# Fitting a minibinder to a helical patch on chorismate mutase

A proline is the landmark of this site on chorismate mutase from Acholeplasmataceae. It sits in a helix beside a tyrosine, and the surrounding surface includes a pair of leucines, a histidine and several acidic side chains. The binder is a 94-residue minibinder that meets this surface mainly through its third and fourth helices.

Target sequence: MSELKEIRKEIEIVDEELVKLFNKRMELVSQLNKEKVVDEKREEELIHKNLLLVNEEFVPYYCDFYNNLFSLSRQYQAKKKGL

Starting binder: SEEELKKRVEKLAKELLEEGMKHGGDEEKIKEFLEKQLDENAPDYVETLFKLILVLSKMFQEMMKQGDEERAEVLQNGMKVALRLIKKKIAEDQ

Backbone model:
């Protein structure tokens, strides 16, 4: 098995775990009380807190990733509430 | 105020890019720039640096879309240095 083929196989394993975590996060988000205004301060605090765990080489990509994740979560919450 | 901090951070990000372009994004010179612009003892020091990273990240994505690799590198190095300063301050306060 080539080194490239082995790396791609490892990425597939990581991606399976990412999907499981994504499903779990979306399920939790759907349980939030939609009557409260979405708290941008809370989202910002999460980005800051977790930024400390990010390999510095990945910081620009991490910030974009998390902002997209928040955007998708808001869309799903609004759809579930009928907005 | 939150709006005043946002405006200050946006100005700081633009100044960081302008200064960093003069030396090709040298991390030590970026660190010196931030240390001159920010007071480590100010109560909003860490918050300012976190917000700066978010602004620099947006600017980075725009420069990458435009193919401006030189500016993108300066911005990325700015984010690295800002994160290191945050970690240093948190460690000192513990």
């Amino acid at each position: 098995m080539s080194e490239l083929k082995e790396i791609r196989k490892e990425i597939e394993i990581v991606d399976e775990e990412l999907v499981k975590l994504f499903n779990k996060r979306m399920e939790l988000v759907s349980q939030l009380n939609k009557e409260k205004v979405v708290d941008e301060k809370r989202e910002e605090e999460l980005i800051h807190k977790n930024l400390l765990l990010v390999n510095e080489e990945f910081v620009p990509y991490y910030c974009d990733f998390y902002n997209n994740l928040f955007s998708l979560s808001r869309q799903y919450q609004a759809k579930k509430k009928g907005l | 105020s939150e709006e005043e901090l946002k405006k200050r951070v946006e100005k700081l990000a633009k100044e960081l890019l302008e200064e960093g372009m003069k030396h090709g994004g040298d991390e030590e010179k970026i660190k010196e720039f931030l240390e001159k612009q920010l007071d480590e003892n100010a109560p909003d020091y860490v918050e300012t640096l976190f917000k700066l990273i978010l602004v620099l990240s947006k600017m980075f994505q725009e420069m990458m879309k435009q193919g401006d690799e030189e500016r993108a590198e300066v911005l990325q190095n700015g984010m690295k240095v800002a994160l290191r300063l945050i970690k240093k301050k948190i460690a000192e306060d513990q």

Every structure and every effect on binding here comes from computation, not experiment. Each variant is compared with the parent, meaning the best design up to that point. Substitutions are always in the binder, and since they come in groups, the explanations are inferences.

## The leucine pair and its acidic neighbors

The first variant combines F50Y and R84H. Binder Phe50, on helix 3, rests against target His48, Leu51 and Leu52, while binder Arg84, on helix 4, forms a salt bridge with target Glu56. With these substitutions, the binder is predicted to hold the target far more loosely. It cannot be placed reliably, so there are no new contacts to read. An added hydroxyl near the leucines and a lost positive charge are both plausible costs.

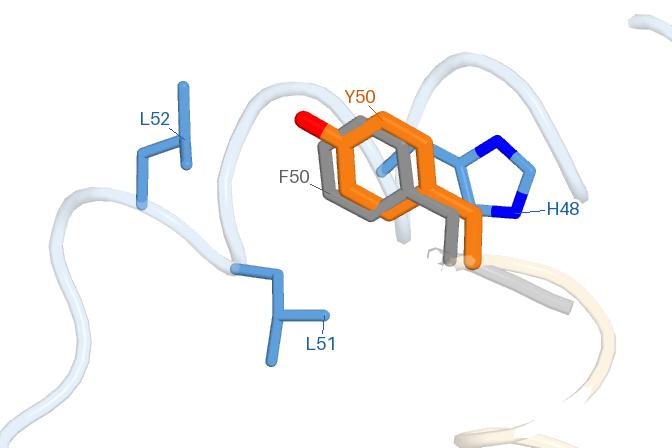
F50Y beside target His48, Leu51 and Leu52, with the old side chain gray, the new one orange and target residues blue. Only one of the repeated predictions is pictured each time, with dashes for its possible hydrogen bonds; the text goes by what most predictions agree on, which may be fewer bonds.

L83A, R84E and K87Y all lie on helix 4, where Leu83 and Arg84 meet target Glu56 and Lys87 leans on target Leu52. For this trio, predicted binding is much lower, and no dependable complex emerges. Putting an acid where arginine paired with a glutamate probably turns attraction into repulsion, though the other substitutions may also contribute.

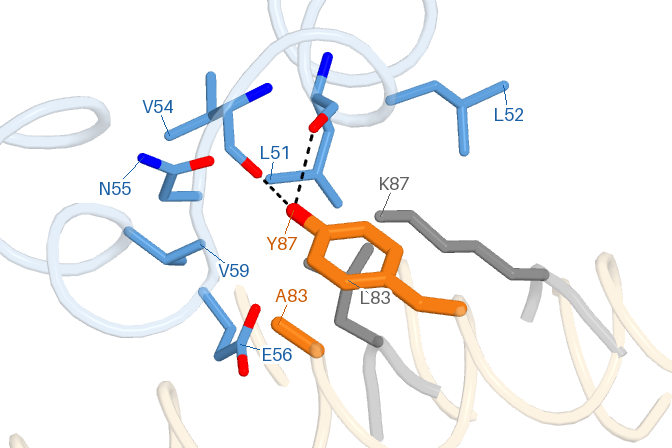
K87Y and L83A with target Leu51, Leu52, Val54, Asn55, Glu56 and Val59.

K80S and K87A shorten two binder lysines. Lys80 lies along target Glu56 and Glu57, pairing with the latter's charge, and Lys87 touches target Leu52. The pair may render the binder far less potent at binding than the parent, according to the prediction. The binding geometry is again uncertain. Lysine supplies both a charge and a long hydrocarbon stem, and losing either could matter.

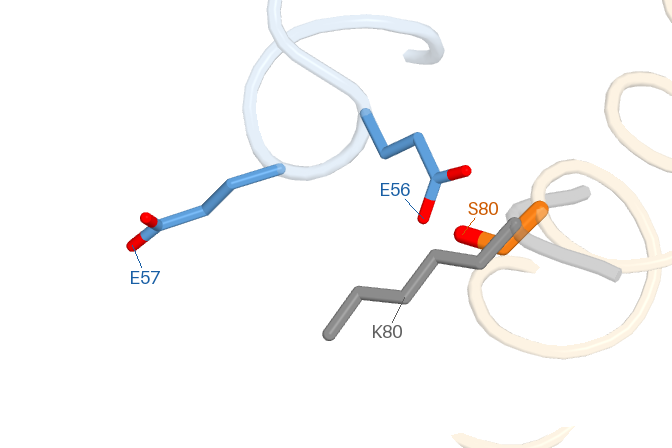
K80S next to target Glu56 and Glu57.

Next come E2K and I53L. Binder Glu2, on helix 1, sits near the similarly charged target Glu44, and binder Ile53 contacts target Leu51. This variant is expected to bind more loosely, so the starting design remains the parent. Lys2 finds no lasting partner, and Leu53 still meets Leu51. Nearby, binder Leu54 leaves target Ile47 and binder Ser57 loses its hydrogen bond to the backbone of target Pro60, suggesting that helix 3 sits differently.

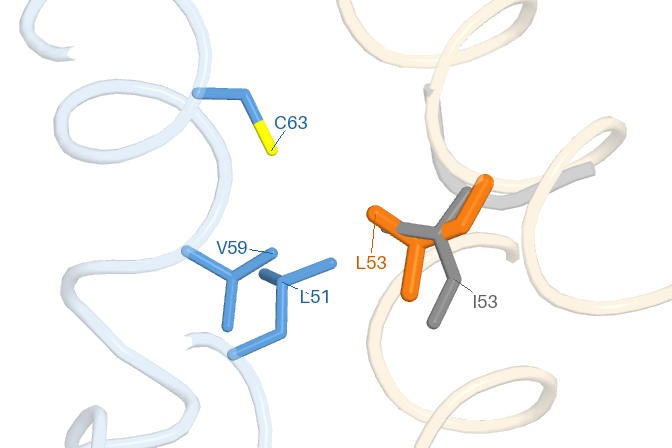
I53L among target Leu51, Val59 and Cys63.

## Around the target's Pro60 and His48

A42D changes a binder loop residue with no stable target contact. It comes with Q61M on helix 3, where Gln61 hydrogen-bonds to the backbone of target Pro60 and touches target Asp64. For this pair, computed binding is higher, and the variant becomes the parent. Asp42 remains unengaged, while Met61 lies against target Pro60, Tyr61 and Asp64. Binder Ser57 gains side-chain packing with the proline as binder Gln76 loses it. A flexible nonpolar chain may suit the proline and tyrosine rings well enough to repay the lost hydrogen bond.

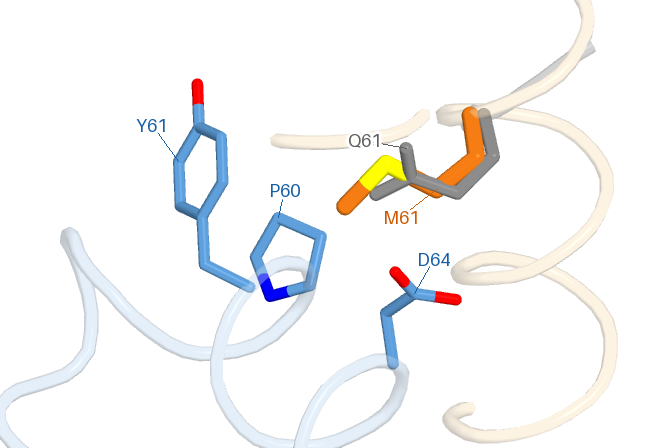
Q61M with target Pro60, Tyr61 and Asp64.

L54D replaces a binder leucine touching target Ile47 and Cys63, and Q76H replaces a helix 4 glutamine that hydrogen-bonds to the backbone of target Glu57. Together they are predicted to make the binder more potent at binding, and both carry forward. Asp54 contacts and hydrogen-bonds to target His48, despite lying near the negative target Glu44. His76 keeps the backbone bond and also rests against target Glu57 and Pro60. These gains seem to outweigh the repulsion and the lost leucine contacts.

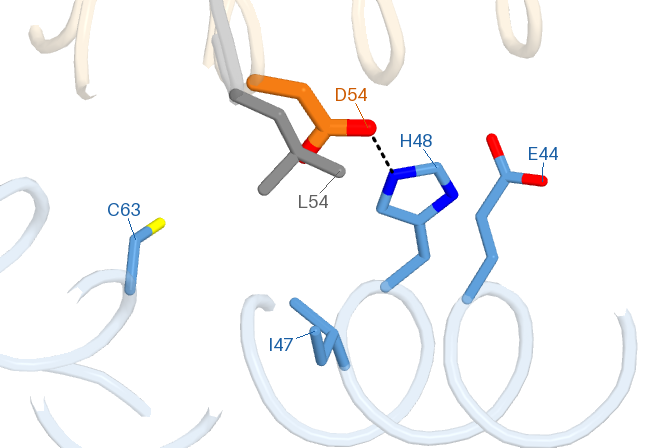
L54D amid target Glu44, Ile47, His48 and Cys63.

S57K and F60V alter helix 3, where Ser57 touches target Cys63 and Phe60 covers target Pro60 and Tyr61. On this binder, they give a much looser modelled grip. Lys57 keeps the cysteine contact and forms a salt bridge with target Asp64, but Val60 has no consistent contact, and binder Met61 comes away from Asp64. The new charge pair apparently cannot replace the aromatic cover, and the lysine may itself crowd its neighbors.

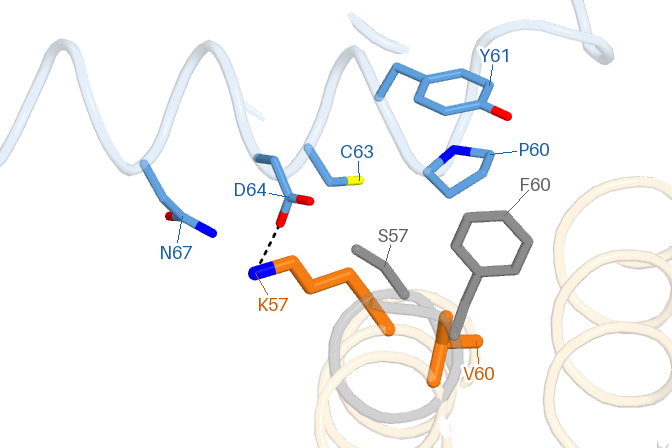
S57K and F60V facing target Pro60, Tyr61, Cys63, Asp64 and Asn67.

## The acidic flanks of the site

D54P, K80G and L83K remove the binder aspartate bonded to target His48, the lysine paired with target Glu57 and the leucine beside target Glu56. For this set, predicted binding is far lower. Pro54 only grazes target Cys63, and Gly80 hardly reaches Glu56. Lys83 bonds to the backbone of target Val54 and meets target Leu52, which binder Ile90 no longer touches. Besides giving up polar contacts, proline and glycine probably destabilize their helices.

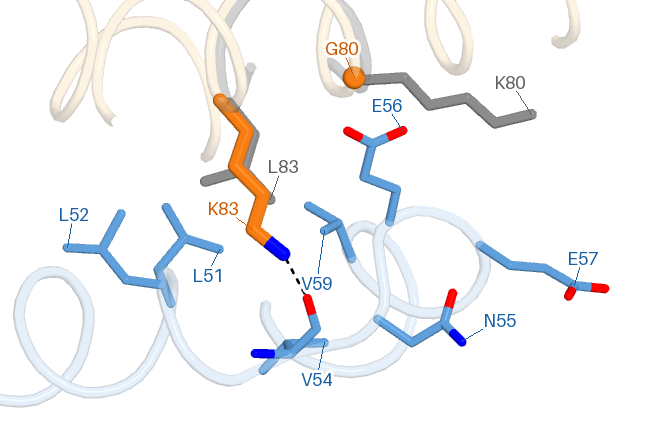
L83K and K80G with target residues including Leu52, Val54, Glu56 and Glu57.

E47L, K51R and M79A arrive together. Binder Glu47, initially paired with target Lys41, has no regular partner in this parent. Binder Lys51 forms a salt bridge with target Glu44, and binder Met79 contacts target Val59 and Pro60. The combination is expected to render the binder more potent at binding, and it becomes the parent. Arg51 keeps the bridge, Leu47 brushes target His48, and Ala79 just reaches Val59. The contacts do not explain the gain.

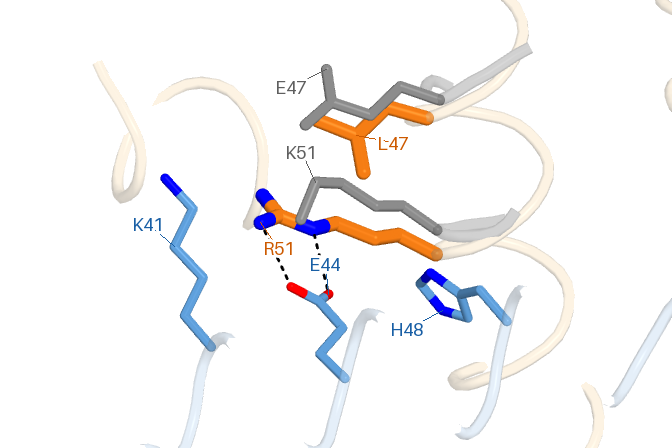
K51R and E47L near target Lys41, Glu44 and His48.

K80N and K87R change the binder lysine at target Glu56 and Glu57 and the one at target Leu52. The resulting binder is predicted to attach more loosely. Asn80 still touches Glu56 but loses the salt bridge to Glu57. Arg87 pairs with Glu56 and hydrogen-bonds to the backbone of target Leu52 and Val54, while binder Leu83 leaves Glu56. New polar contacts must pay for displacing water, which may be why these fail to cover the losses.

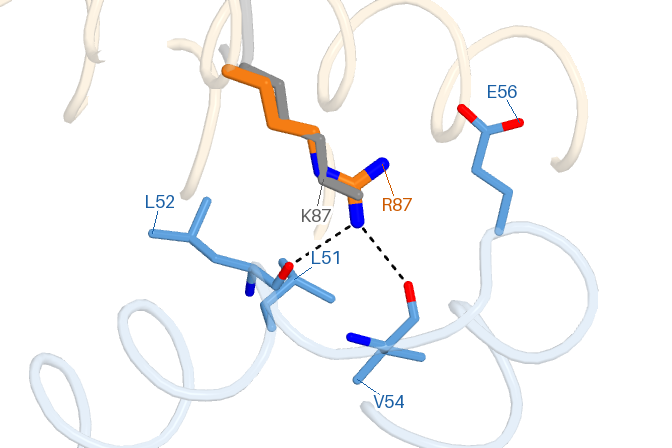
K87R beside target Leu51, Leu52, Val54 and Glu56.

## Along the face of helix 3

F50H, F60I and R84F replace the binder rings at the target's leucine pair and proline, along with the arginine paired with target Glu56. For these, modelled binding is lower. His50 retains only target His48, Ile60 reaches target Pro60 but not Tyr61, and Phe84 has no settled contact. Binder Met64 and Leu83 pick up target Tyr61 and Leu51, respectively, perhaps cushioning the loss of packing and charge.

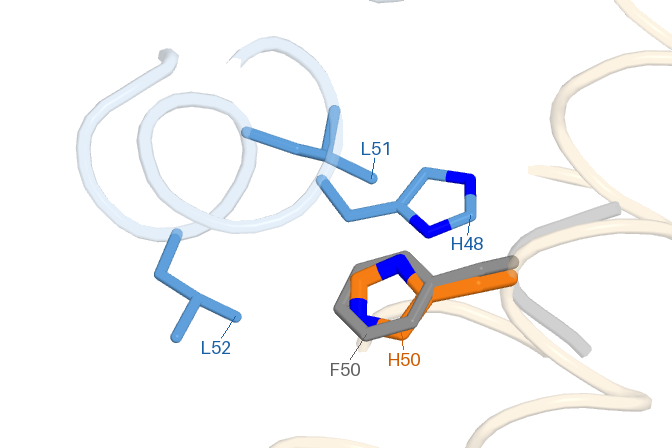
F50H with target His48, Leu51 and Leu52.

S57A removes the hydroxyl from a binder serine now lying against target Pro60 and Cys63, and E73D shortens a helix 4 residue with no persistent target contact. The prediction leaves this binder about as potent at binding as the parent, which is retained. Ala57 makes the same contacts and Asp73 stays unengaged, so the serine hydroxyl appears dispensable here.

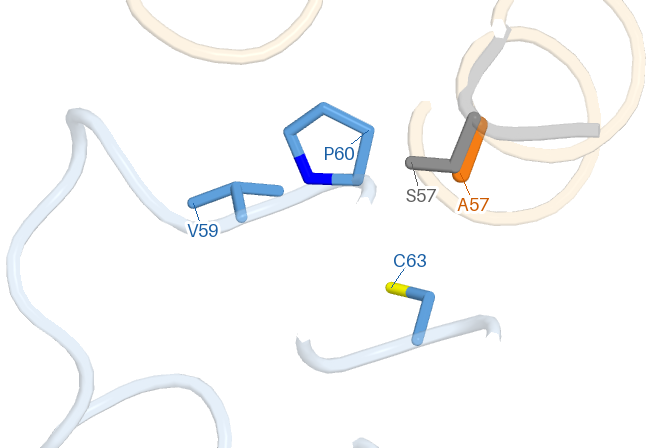
S57A against target Val59, Pro60 and Cys63.

F50V and L83V put valine in place of binder Phe50, which spans target His48 and the leucine pair, and binder Leu83, which touches target Glu56. This version is computed to bind far more loosely. Val50 reaches only His48, Val83 shifts to target Val59, and binder Asp54 trades its hydrogen bond with His48 for one with target Asn67. Valine is probably too short to cover the leucines, and its branching also suits helices poorly.

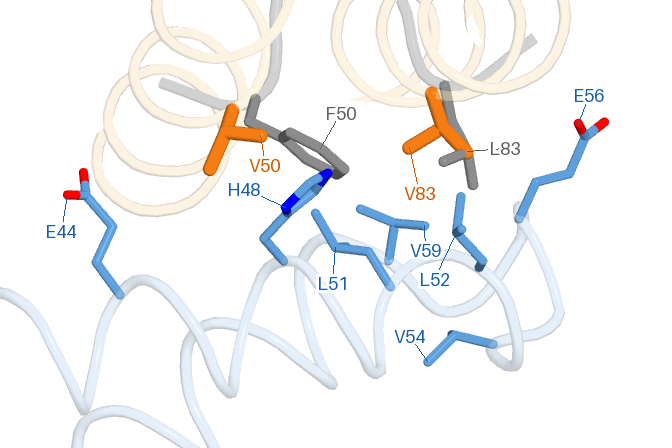
L83V and F50V with target residues including His48, Leu51, Leu52, Glu56 and Val59.

F50I changes the same ring, alongside R51Y and K80R at the binder's salt bridges to target Glu44 and Glu57. For this group, expected binding is much lower. Arg80 preserves the lysine's contacts. Ile50 and Tyr51 both touch target His48, but position 50 loses the leucines and position 51 loses its bridge. Although binder Lys6 now pairs with Glu44, binder Lys87 leaves target Leu52, so poorer coverage of the leucines is a likely contributor.

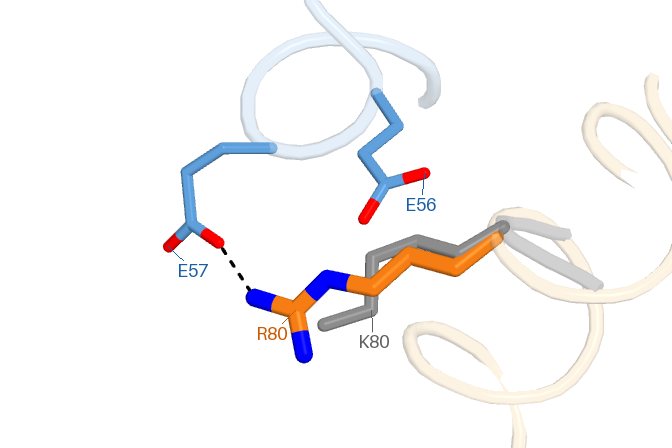
K80R alongside target Glu56 and Glu57.

F50Y, D54L and F60L affect the binder's contacts with the target's leucine pair, His48, and Pro60 with Tyr61, respectively. They are predicted to render the binder far less potent at binding. Tyr50 keeps target His48 and Leu51 but misses Leu52. Leu54 returns to target Ile47 and Cys63 without the histidine bond, and Leu60 touches Pro60 alone. Several partial losses along one helix plausibly add up.

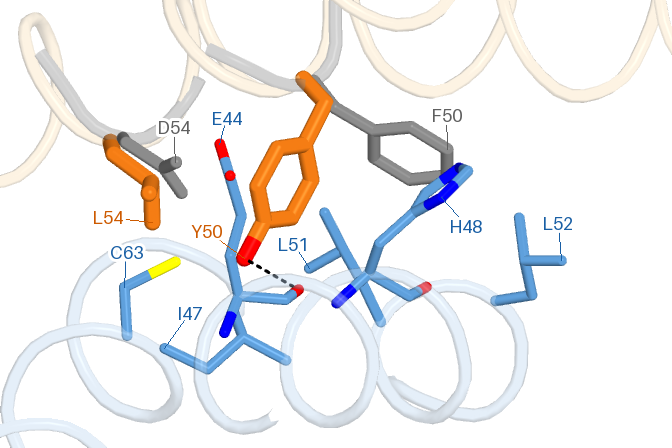
F50Y and D54L among target Glu44, Ile47, His48, Leu51, Leu52 and Cys63.

## Across both contact helices

S57V, R84S and K87F replace the binder serine at target Pro60 and Cys63, the arginine paired with target Glu56 and the lysine at target Leu52. Here the predicted hold on the target is much looser, and the complex is too uncertain to interpret. Valine might crowd a close approach between the helices, while serine cannot supply the arginine's charge.

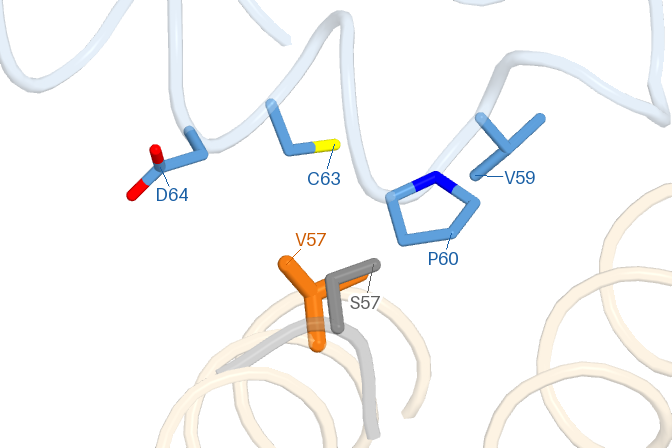
S57V near target Val59, Pro60, Cys63 and Asp64.

F50H now comes with M61E. In this parent, binder Phe50 covers target His48 and the leucines, and binder Met61 rests on target Asp64. For this pair, computed binding is lower. His50 again keeps only His48, and Glu61 brings a negative charge close to Asp64. Lost nonpolar contact and repulsion could both contribute, even though binder Leu83 gains contact with target Leu51.

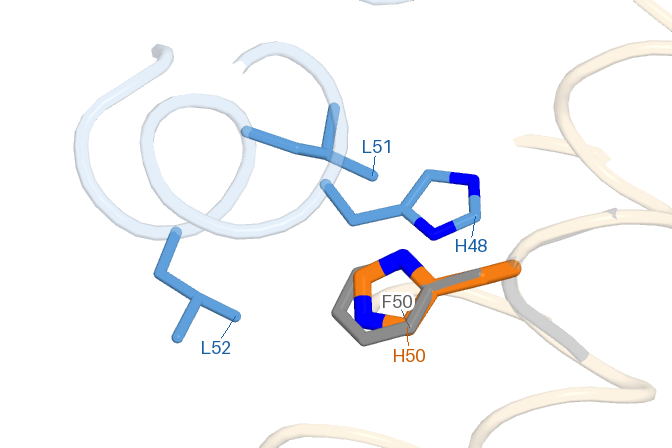
F50H facing target His48, Leu51 and Leu52.

I53V, D54S and K80L change binder residues that touch target Leu51, hydrogen-bond to target His48 and pair with target Glu57, respectively. As modelled, they render the binder far less potent at binding. Val53 still meets Leu51, but Ser54 has no reliable partner, and Leu80 touches target Glu56 with no charge to offer. The missing hydrogen bond and salt bridge are the likeliest explanation.

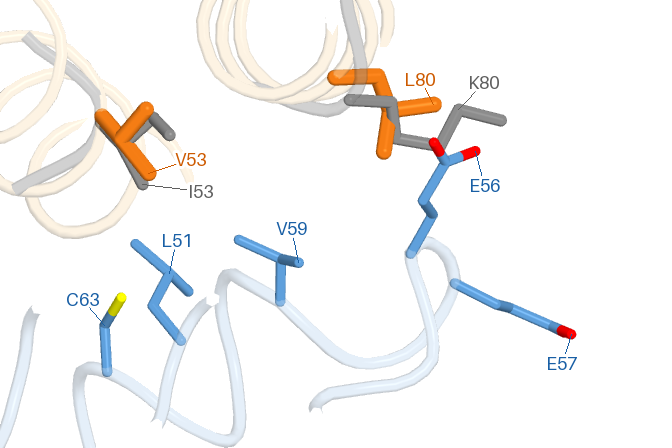
I53V and K80L with target Leu51, Glu56, Glu57, Val59 and Cys63.

L47D replaces the binder leucine that skims target His48, while R51K and M61Q restore the starting residues opposite target Glu44 and Asp64. This binder is predicted to bind more loosely than the parent. Asp47 makes no sustained contact, Lys51 keeps the salt bridge, and Gln61 touches Asp64 and regains its bond to the backbone of target Pro60. Binder Glu2 also approaches Glu44. Extra negative charge near an acidic surface may hurt, but the contacts offer no clear cause.

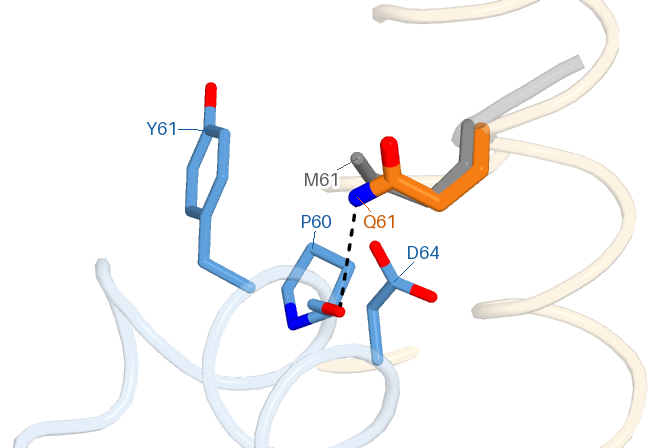
M61Q beside target Pro60, Tyr61 and Asp64.

## The interface as a whole

The best design is the parent established by E47L, K51R and M79A, which also carries A42D, L54D, Q61M and Q76H. Its modelled interface is confident, and it is predicted to bind far better than the starting binder.

Final binder: SEEELKKRVEKLAKELLEEGMKHGGDEEKIKEFLEKQLDENDPDYVLTLFRLIDVLSKMFMEMMKQGDEERAEVLHNGAKVALRLIKKKIAEDQ

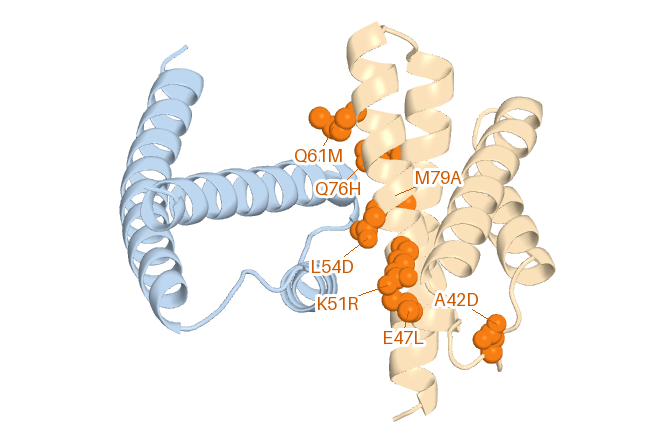
The final complex, with the target pale blue, the binder pale orange and side chains that differ from the start as orange spheres.

The predictions favor phenylalanine at binder positions 50 and 60, the first covering target His48, Leu51 and Leu52 and the second covering target Pro60 and Tyr61. Every variant replacing either fares worse, although always with other substitutions present. Between them, the favored binder has Ile53 against target Leu51, Asp54 hydrogen-bonded to target His48, and a small serine or alanine at position 57. Binder Met61 beside target Asp64 and binder His76 beside target Glu57 and Pro60 each belong to an improving combination.

Around that center, the predictions favor positive binder side chains opposite the target's acids: Arg51 at Glu44, Lys80 at Glu57 and Arg84 at Glu56. Binder Leu83 adds packing at target Glu56, as Lys87 and Ile90 do at target Leu52. They argue against smaller or more polar replacements for the phenylalanines, bulk at position 57, an acid facing target Asp64, proline or glycine in the contact helices, and giving up the existing salt bridges, even when new contacts appear elsewhere.